The target is a glutaredoxin from Thermodesulfobacteriota: MALEIRIYTLSTCSHCKAAKEFLNECGASYDCIELDLLAGEERVDRLNEVIRYNPSISFPTILVGDEVIVGFQEQRLREVLEL

The starting binder is a nanobody: QVQLVESGGGLVQAGGSLRLSCAASGNIPDLNLVGWYRQTPGSQRELVATILGYKGRFAGNTNYVDSVKGRFTISGDNAKNTVYLQMSSLKPEDTAVYYCNLRDLTRLREETIQYWGQGTQVTVSS

Here is the predicted structure of the unmutated complex.
């Protein structure tokens, strides 16, 4: 079963951009949620998701299966993705 | 501009209770996160609890650090623009200056807009 990847980002965040570039170069399939582009209830719902895993609300927040990776941690991502 | 004023700190014996208040005034953002932090001398501020606020309502979206779960409760009173931290079963290690923080979540940026109160001392004697 392929690992499910979700990344929470801000459009203005350089570390978020770097994380997405890394995942793209790895050929990973991921769901990207760019919080600053959401508004109203949709933003509230997605913020609640982030708070559950990363109460500091920092970006990027990356979910890989059951693992939570706060910030762009390349080596940690390689380990979790078995690269 | 947002101003935060904490109150309710003091001296209490271990096992006792205190309720901290954080009164907010000014242009409070429609979507915000209010948090209680605590700090001992020589250490960084540590998150204790948060509550998410949306359009002047607290929706029960709360979070706690593991060390206070089951003992502390964060809540809000929309009519008073006030957030509370009810602290129960207090321990000497809970001794710290407690700070209220408000983060503006309507304008999400790498450098988050935040406001801090002046802090209130909580001292738990054994």
């Amino acid at each position: 079963m392929a690992l499910e990847i979700r990344i929470y980002t801000l459009s203005t965040c350089s570390h978020c951009k770097a994380a997405k570039e890394f995942l793209n170069e790895c050929g990973a399939s991921y769901d990207c949620i760019e919080l600053d582009l959401l508004a109203g209830e949709e933003r509230v719902d997605r913020l609640n998701e982030v708070i559950r895993y990363n109460p500091s609300i920092s970006f990027p927040t990356i979910l890989v299966g059951d693992e939570v990776i706060v910030g762009f941690q390349e080596q940690r991502l390689r380990e979790v993705l078995e690269l | 501009q947002v101003q935060l004023v904490e109150s309710g700190g003091g001296l209490v014996q271990a096992g006792g209770s205190l309720r901290l208040s954080c009164a907010a005034s000014g242009n409070i953002p429609d979507l915000n996160l209010v948090g209680w932090y605590r700090q001992t001398p020589g250490s960084q501020r540590e998150l204790v609890a948060t509550i998410l606020g949306y359009k002047g309502r607290f929706a029960g979206n709360t979070n706690y650090v593991d060390s206070v779960k089951g003992r502390f409760t964060i809540s809000g009173d929309n009519a008073k623009n006030t957030v509370y931290l009810q602290m129960s079963s207090l321990k000497p290690e809970d001794t710290a200056v407690y700070y209220c923080n408000l983060r503006d979540l309507t304008r999400l940026r790498e450098e988050t807009i935040q406001y801090w109160g002046q802090g209130t001392q909580v001292t738990v004697s054994s």

Residues are numbered sequentially along each chain. The nanobody covers a helical stretch of the target carrying Arg43, Val44 and Leu47, along with nearby loop residues including Leu10, Cys13, Ser56 and Ile57. Every structure here, and every gain, loss or tie, is computed rather than measured. Each variant is built on the running best and compared with it.

## Leu31→Gln and Leu108→Asn

Can polar amides replace two binder leucines? Leu31 in CDR1 packs against target Arg43, Val44 and Leu47, and Leu108 in CDR3 against target Leu10, Leu35, Asp36 and Arg43. The variant comes out far behind in the prediction, with no reliable pose. These largely greasy surfaces probably suit amides poorly, though either mutation could be responsible.

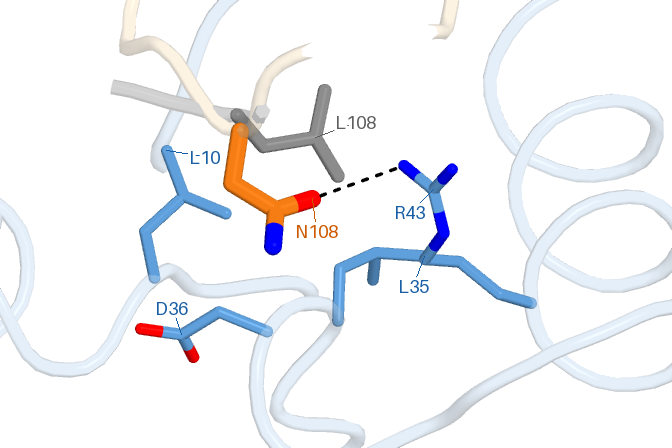
Leu108→Asn near target Leu10, Leu35, Asp36 and Arg43, with the old side chain gray, the new one orange and target residues blue. The close-ups each come from a single predicted structure, whose polar contacts are dashed; the discussion ignores those that don't recur across predictions.

## Thr106→Ala and Glu110→Gln

What if CDR3 gives up a hydroxyl and a charge? Thr106 hydrogen-bonds through its backbone to target Arg43, and Glu110 rests on target Cys13. The result is about level, so the starting design stays. Ala106 keeps the backbone bond. Gln110 adds bonds to target His15 and Phe59, perhaps offset by losses elsewhere, including binder Leu105's bond to Arg43.

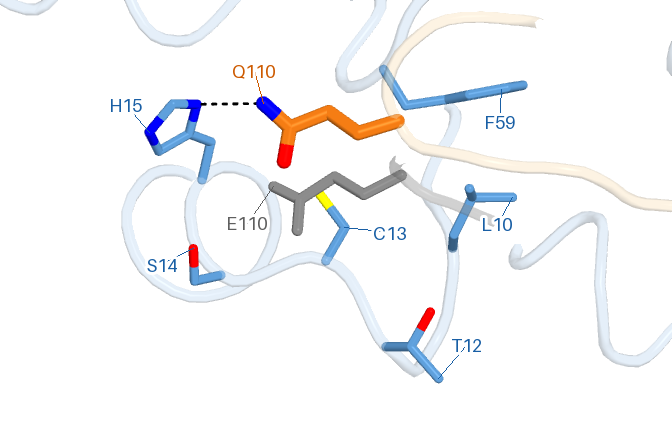
Glu110→Gln near target Cys13, His15 and Phe59.

## Leu31→Phe and Leu52→Tyr

Is there room for aromatic rings? Binder Leu31 lies against the target helix, while Leu52 in CDR2 only grazes target Val44, Asn48 and Ile51. The pair is far inferior by the score, and its placement is uncertain. Crowding by one or both rings is plausible.

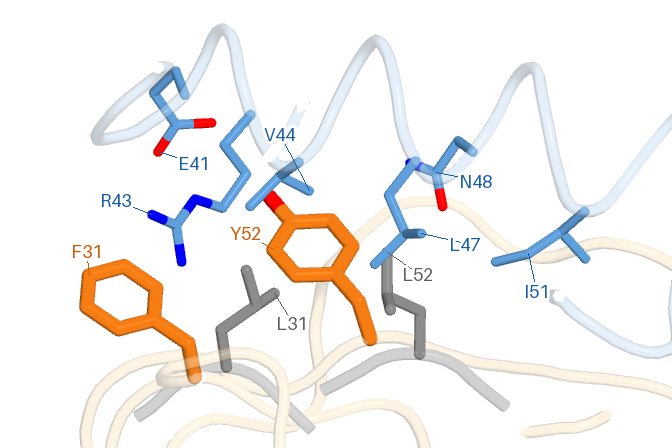
Leu31→Phe and Leu52→Tyr near target Arg43, Val44, Leu47, Asn48 and Ile51.

## Arg103→His

Can histidine do this CDR3 arginine's job? Arg103 bonds to the backbone of target Ser56 and Ile57 and packs on Ile57. The variant comes out behind in the prediction. His103 keeps the packing without the bonds, and its shorter, mostly neutral side chain may suit this loop less well.

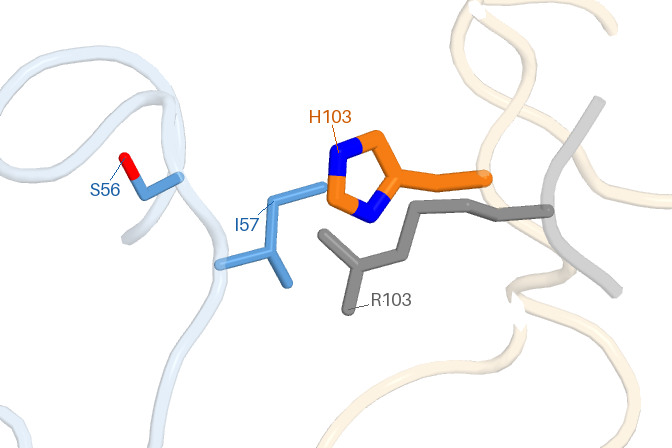
Arg103→His beside target Ser56 and Ile57.

## Leu31→Met and Leu108→Tyr

Do other hydrophobic shapes work where the binder's leucines flank target Arg43? By the score this combination is far inferior, and no dependable pose emerges. Greasiness alone seems insufficient: flexible methionine, bulky tyrosine or both may fit badly.

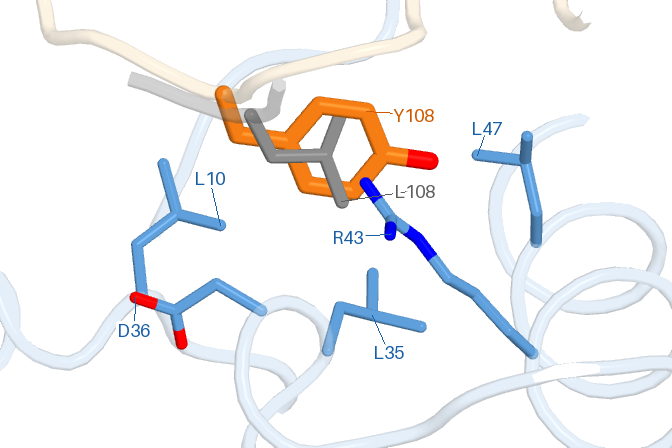
Leu108→Tyr near target Leu10, Leu35, Asp36, Arg43 and Leu47.

## Arg103→Lys

How does lysine fare in place of the arginine that bonds to target Ser56 and Ile57? It comes out ahead in the prediction and becomes the running best. Lys103 packs on Ser56, and binder Glu110 gains a bond to target His15. Lysine also drops arginine's bonds here, so their loss cannot alone explain histidine's result. A long, flexible, positive side chain may matter more.

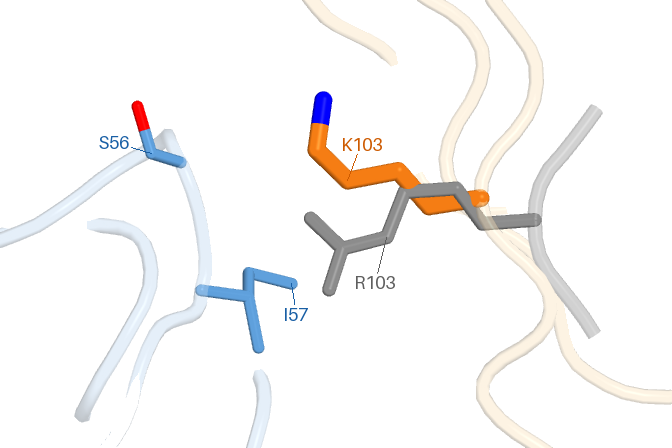
Arg103→Lys beside target Ser56 and Ile57.

## Leu33→Ile

Does branching matter at CDR1's Leu33, which now packs on target Ile51 and Ile57? The isomer is inferior by the score. Ile33 touches the same residues, but binder Lys103 loses its packing on target Ser56. Branching nearer the backbone may disturb the neighboring fit.

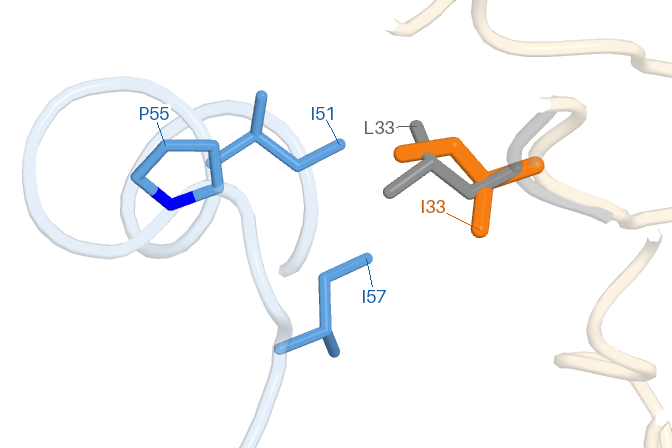
Leu33→Ile near target Ile51, Pro55 and Ile57.

## Leu52→Gly and Tyr54→Phe

Can CDR2 be pared down? Leu52 brushes the target helix, and Tyr54 packs on target Gly40, Glu41 and Val44. The prediction puts this variant far behind. Gly52 makes no lasting contact, Phe54 keeps only Val44, and binder Leu31 loses target Arg43. A looser loop, the missing hydroxyl or both could be the cause.

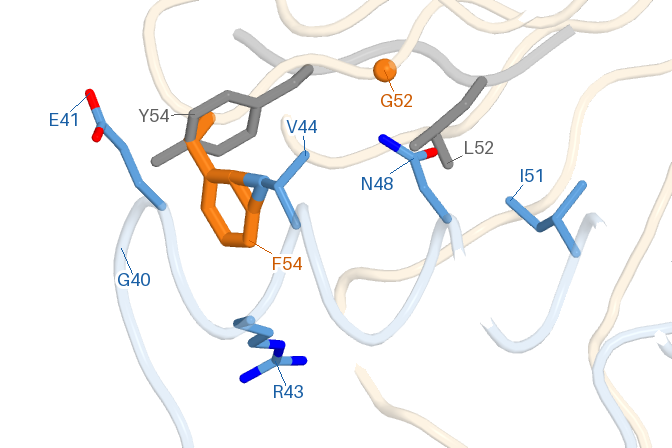
Leu52→Gly and Tyr54→Phe near target Gly40, Glu41, Val44, Asn48 and Ile51.

## Thr106→Glu and Arg109→Lys

What happens when CDR3 gains an acid and exchanges one base for another? Thr106 makes its backbone bond to target Arg43, while Arg109 just skims target Leu10. Together the mutations are superior by the score, and both carry forward.

The local contacts stay the same, while binder framework residues Thr50 and Asn63 gain bonds to the backbone of target Pro55 and Ile51, respectively. Glutamate may complement Arg43's positive charge, but no salt bridge appears and neither mutation is tested alone.

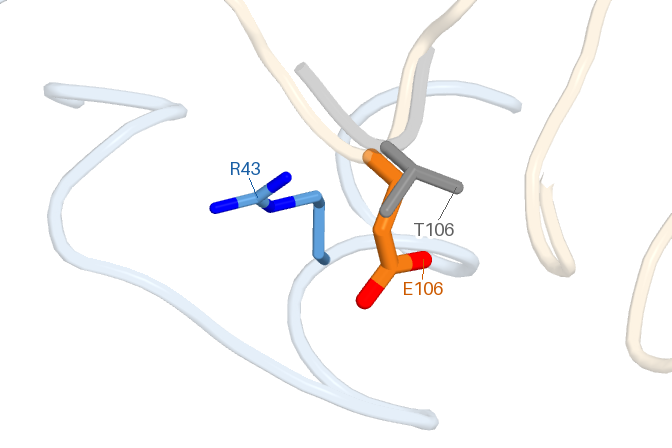
Thr106→Glu beside target Arg43.

## Leu52→Val

Will a shorter side chain do, now that binder Leu52 packs on target Ile51? Valine comes out behind in the prediction. It makes only glancing contact with target Asn48 and Ile51, and the new framework bonds disappear. It probably lacks leucine's reach.

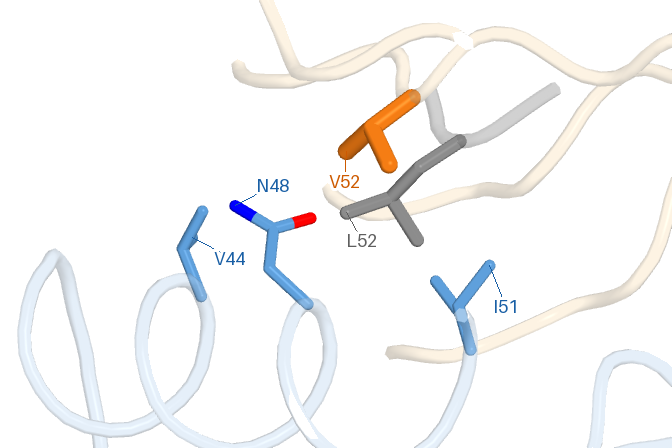
Leu52→Val near target Val44, Asn48 and Ile51.

## Gly53→Ser and Glu110→Ser

What do serines bring to CDR2 and CDR3? Gly53 has no stable target contact, while Glu110 packs on target Cys13 and bonds to Ser14. This variant is superior by the score and takes over as the running best.

Ser110 packs on target Thr12 and bonds to it through its own backbone, while Ser53 stays out of steady contact. Binder Tyr37 and Ala59 gain bonds to target Ser56 and Asn48, respectively, as those from binder Thr50 and Asn63 vanish. A small residue at 110 may settle closer, or Ser53 may steady CDR2, so the credit remains with the pair.

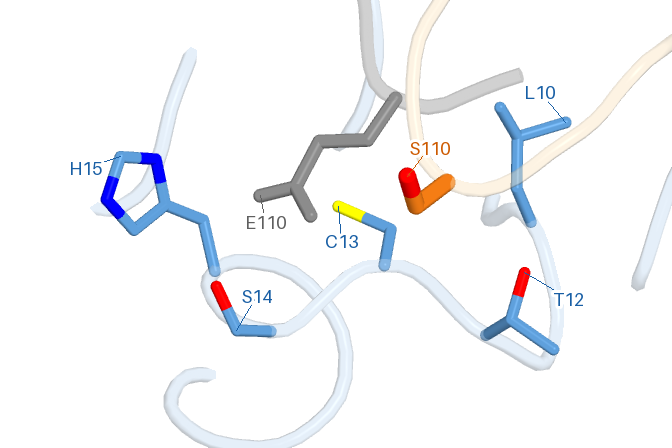
Glu110→Ser near target Thr12, Cys13 and Ser14.

## Leu105→Glu and Leu108→Asn

Can CDR3's leucines turn polar? Leu105 packs on target Leu47 and Ile57 and makes a backbone bond to Arg43, while Leu108 covers the patch around target Leu10 and Leu35. The variant falls far behind in the prediction, without a trustworthy pose. Burying polar groups against these hydrophobic residues is probably costly.

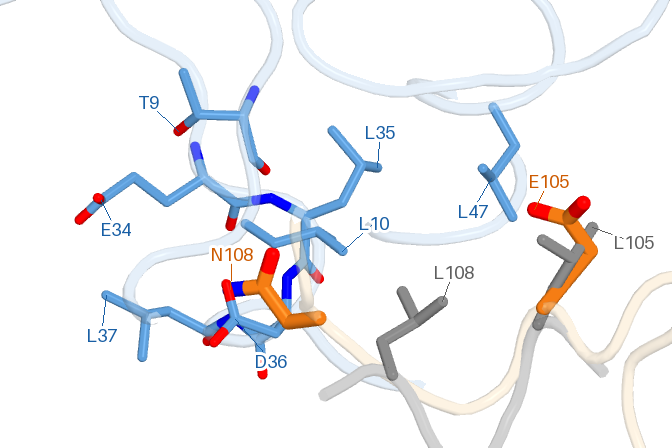
Leu105→Glu and Leu108→Asn, laid onto the earlier design's pose, near target Leu10, Leu35, Asp36 and Leu47.

## Leu31→Val and Leu52→Tyr

Can one binder residue shrink while another grows? Leu31 touches target Arg43, Val44 and Leu47, and Leu52 touches target Ile51. The trade is far inferior by the score, leaving the pose unresolved. Valine may leave a gap, or tyrosine may crowd the helix.

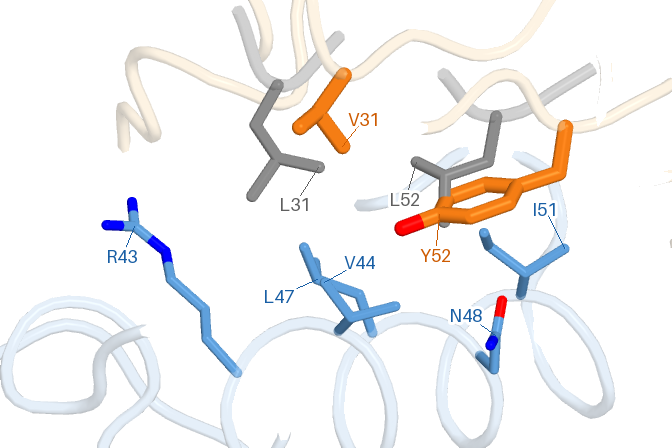
Leu31→Val and Leu52→Tyr near target Arg43, Val44, Leu47 and Ile51.

## Leu52→Lys

Could lysine's long chain take over binder Leu52's packing on target Ile51? It comes out far behind in the prediction, with no convincing placement. This single mutation suggests that a charge is poorly accommodated beside that hydrophobic residue.

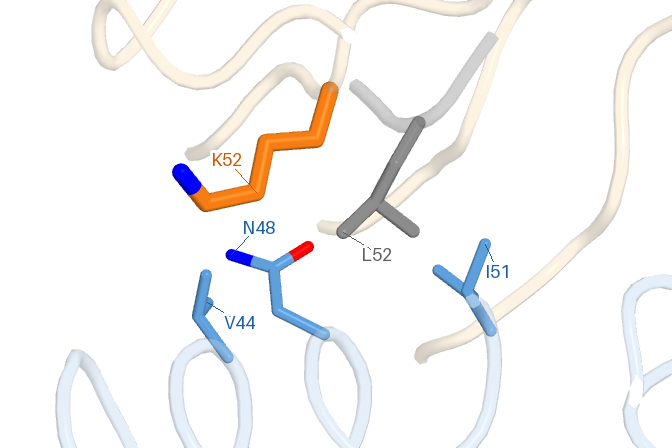
Leu52→Lys near target Val44, Asn48 and Ile51.

## Tyr54→Val and Ser110→Leu

Would aliphatic side chains serve where binder Tyr54 covers target Gly40, Glu41 and Val44, and binder Ser110 meets target Thr12? The score rates them inferior. Val54 reaches only Val44, and Leu110 packs on Thr12 without the backbone bond. Either loss could account for the drop.

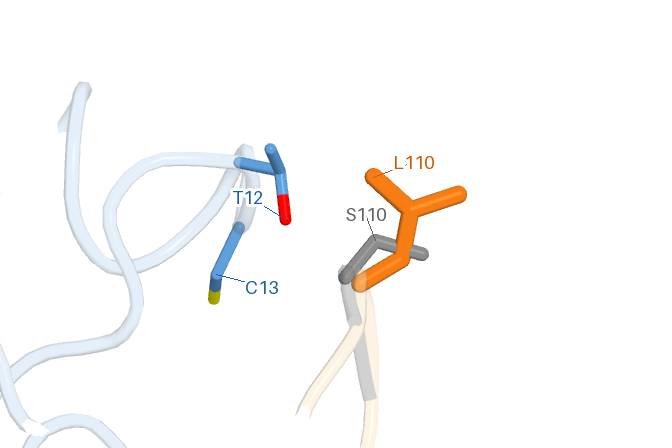
Ser110→Leu beside target Thr12 and Cys13.

## Leu31→Phe

What does phenylalanine do on its own, replacing the binder leucine that meets target Arg43, Val44 and Leu47? The prediction leaves it far behind. Phe31 keeps Val44 and Leu47 but loses Arg43, and binder Tyr37, Leu52 and Tyr54 all lose contacts too. The ring seems to unsettle the surrounding interface.

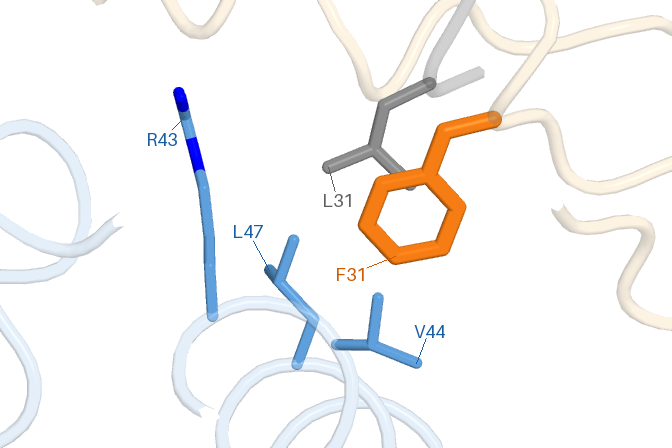
Leu31→Phe against target Arg43, Val44 and Leu47.

## Leu52→Tyr and Ser110→Leu

Can the binder take more bulk at Leu52, on target Ile51, and at Ser110, on target Thr12? The variant is far inferior by the score and finds no reliable pose. Every variant carrying Tyr52 shares this fate, which casts suspicion on its size, although it always comes with another mutation.

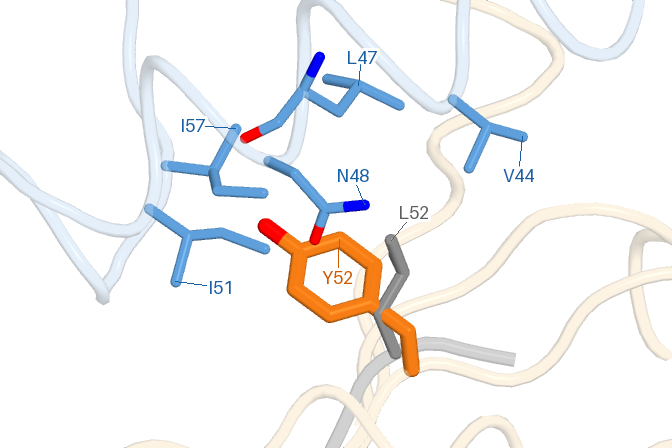
Leu52→Tyr, laid onto the earlier design's pose, near target Val44, Asn48 and Ile51.

## What this target wants

The best design overall carries Gly53→Ser, Arg103→Lys, Thr106→Glu, Arg109→Lys and Glu110→Ser. It comes out far ahead of the start in the prediction, with a confidently modelled interface.

Its sequence is: QVQLVESGGGLVQAGGSLRLSCAASGNIPDLNLVGWYRQTPGSQRELVATILSYKGRFAGNTNYVDSVKGRFTISGDNAKNTVYLQMSSLKPEDTAVYYCNLKDLERLKSETIQYWGQGTQVTVSS

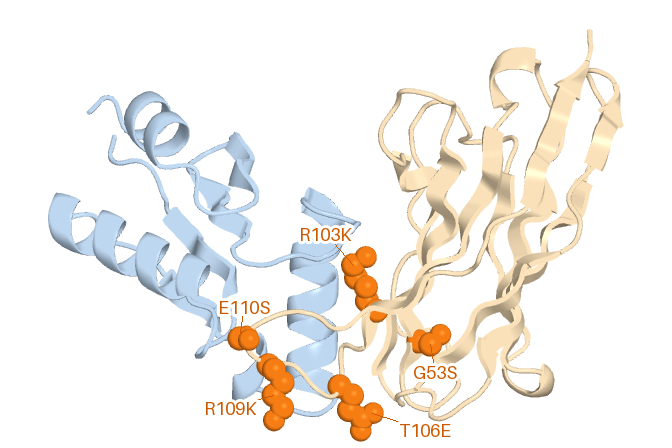
The final complex, with the target pale blue, the binder pale orange and side chains that differ from the start as orange spheres.

The predictions favor keeping the binder's leucines: Leu31 on target Arg43, Val44 and Leu47, Leu33 on Ile57, and Leu52 on Ile51. Single mutations support each of these. Binder Leu105, on target Leu47 and Ile57, and Leu108, on the patch around target Leu10 and Leu35, also appear important, as does Tyr54 over target Gly40, Glu41 and Val44, though these are changed only in pairs.

The computed gains come around that core. Lysine is preferred at binder position 103, beside target Ser56. Glu106 with Lys109, and Ser53 with Ser110, are favored as pairs, with the backbones of 106 and 110 bonding to target Arg43 and Thr12, respectively. The predictions discourage histidine at 103 and making the core leucines polar, aromatic, shorter or differently branched.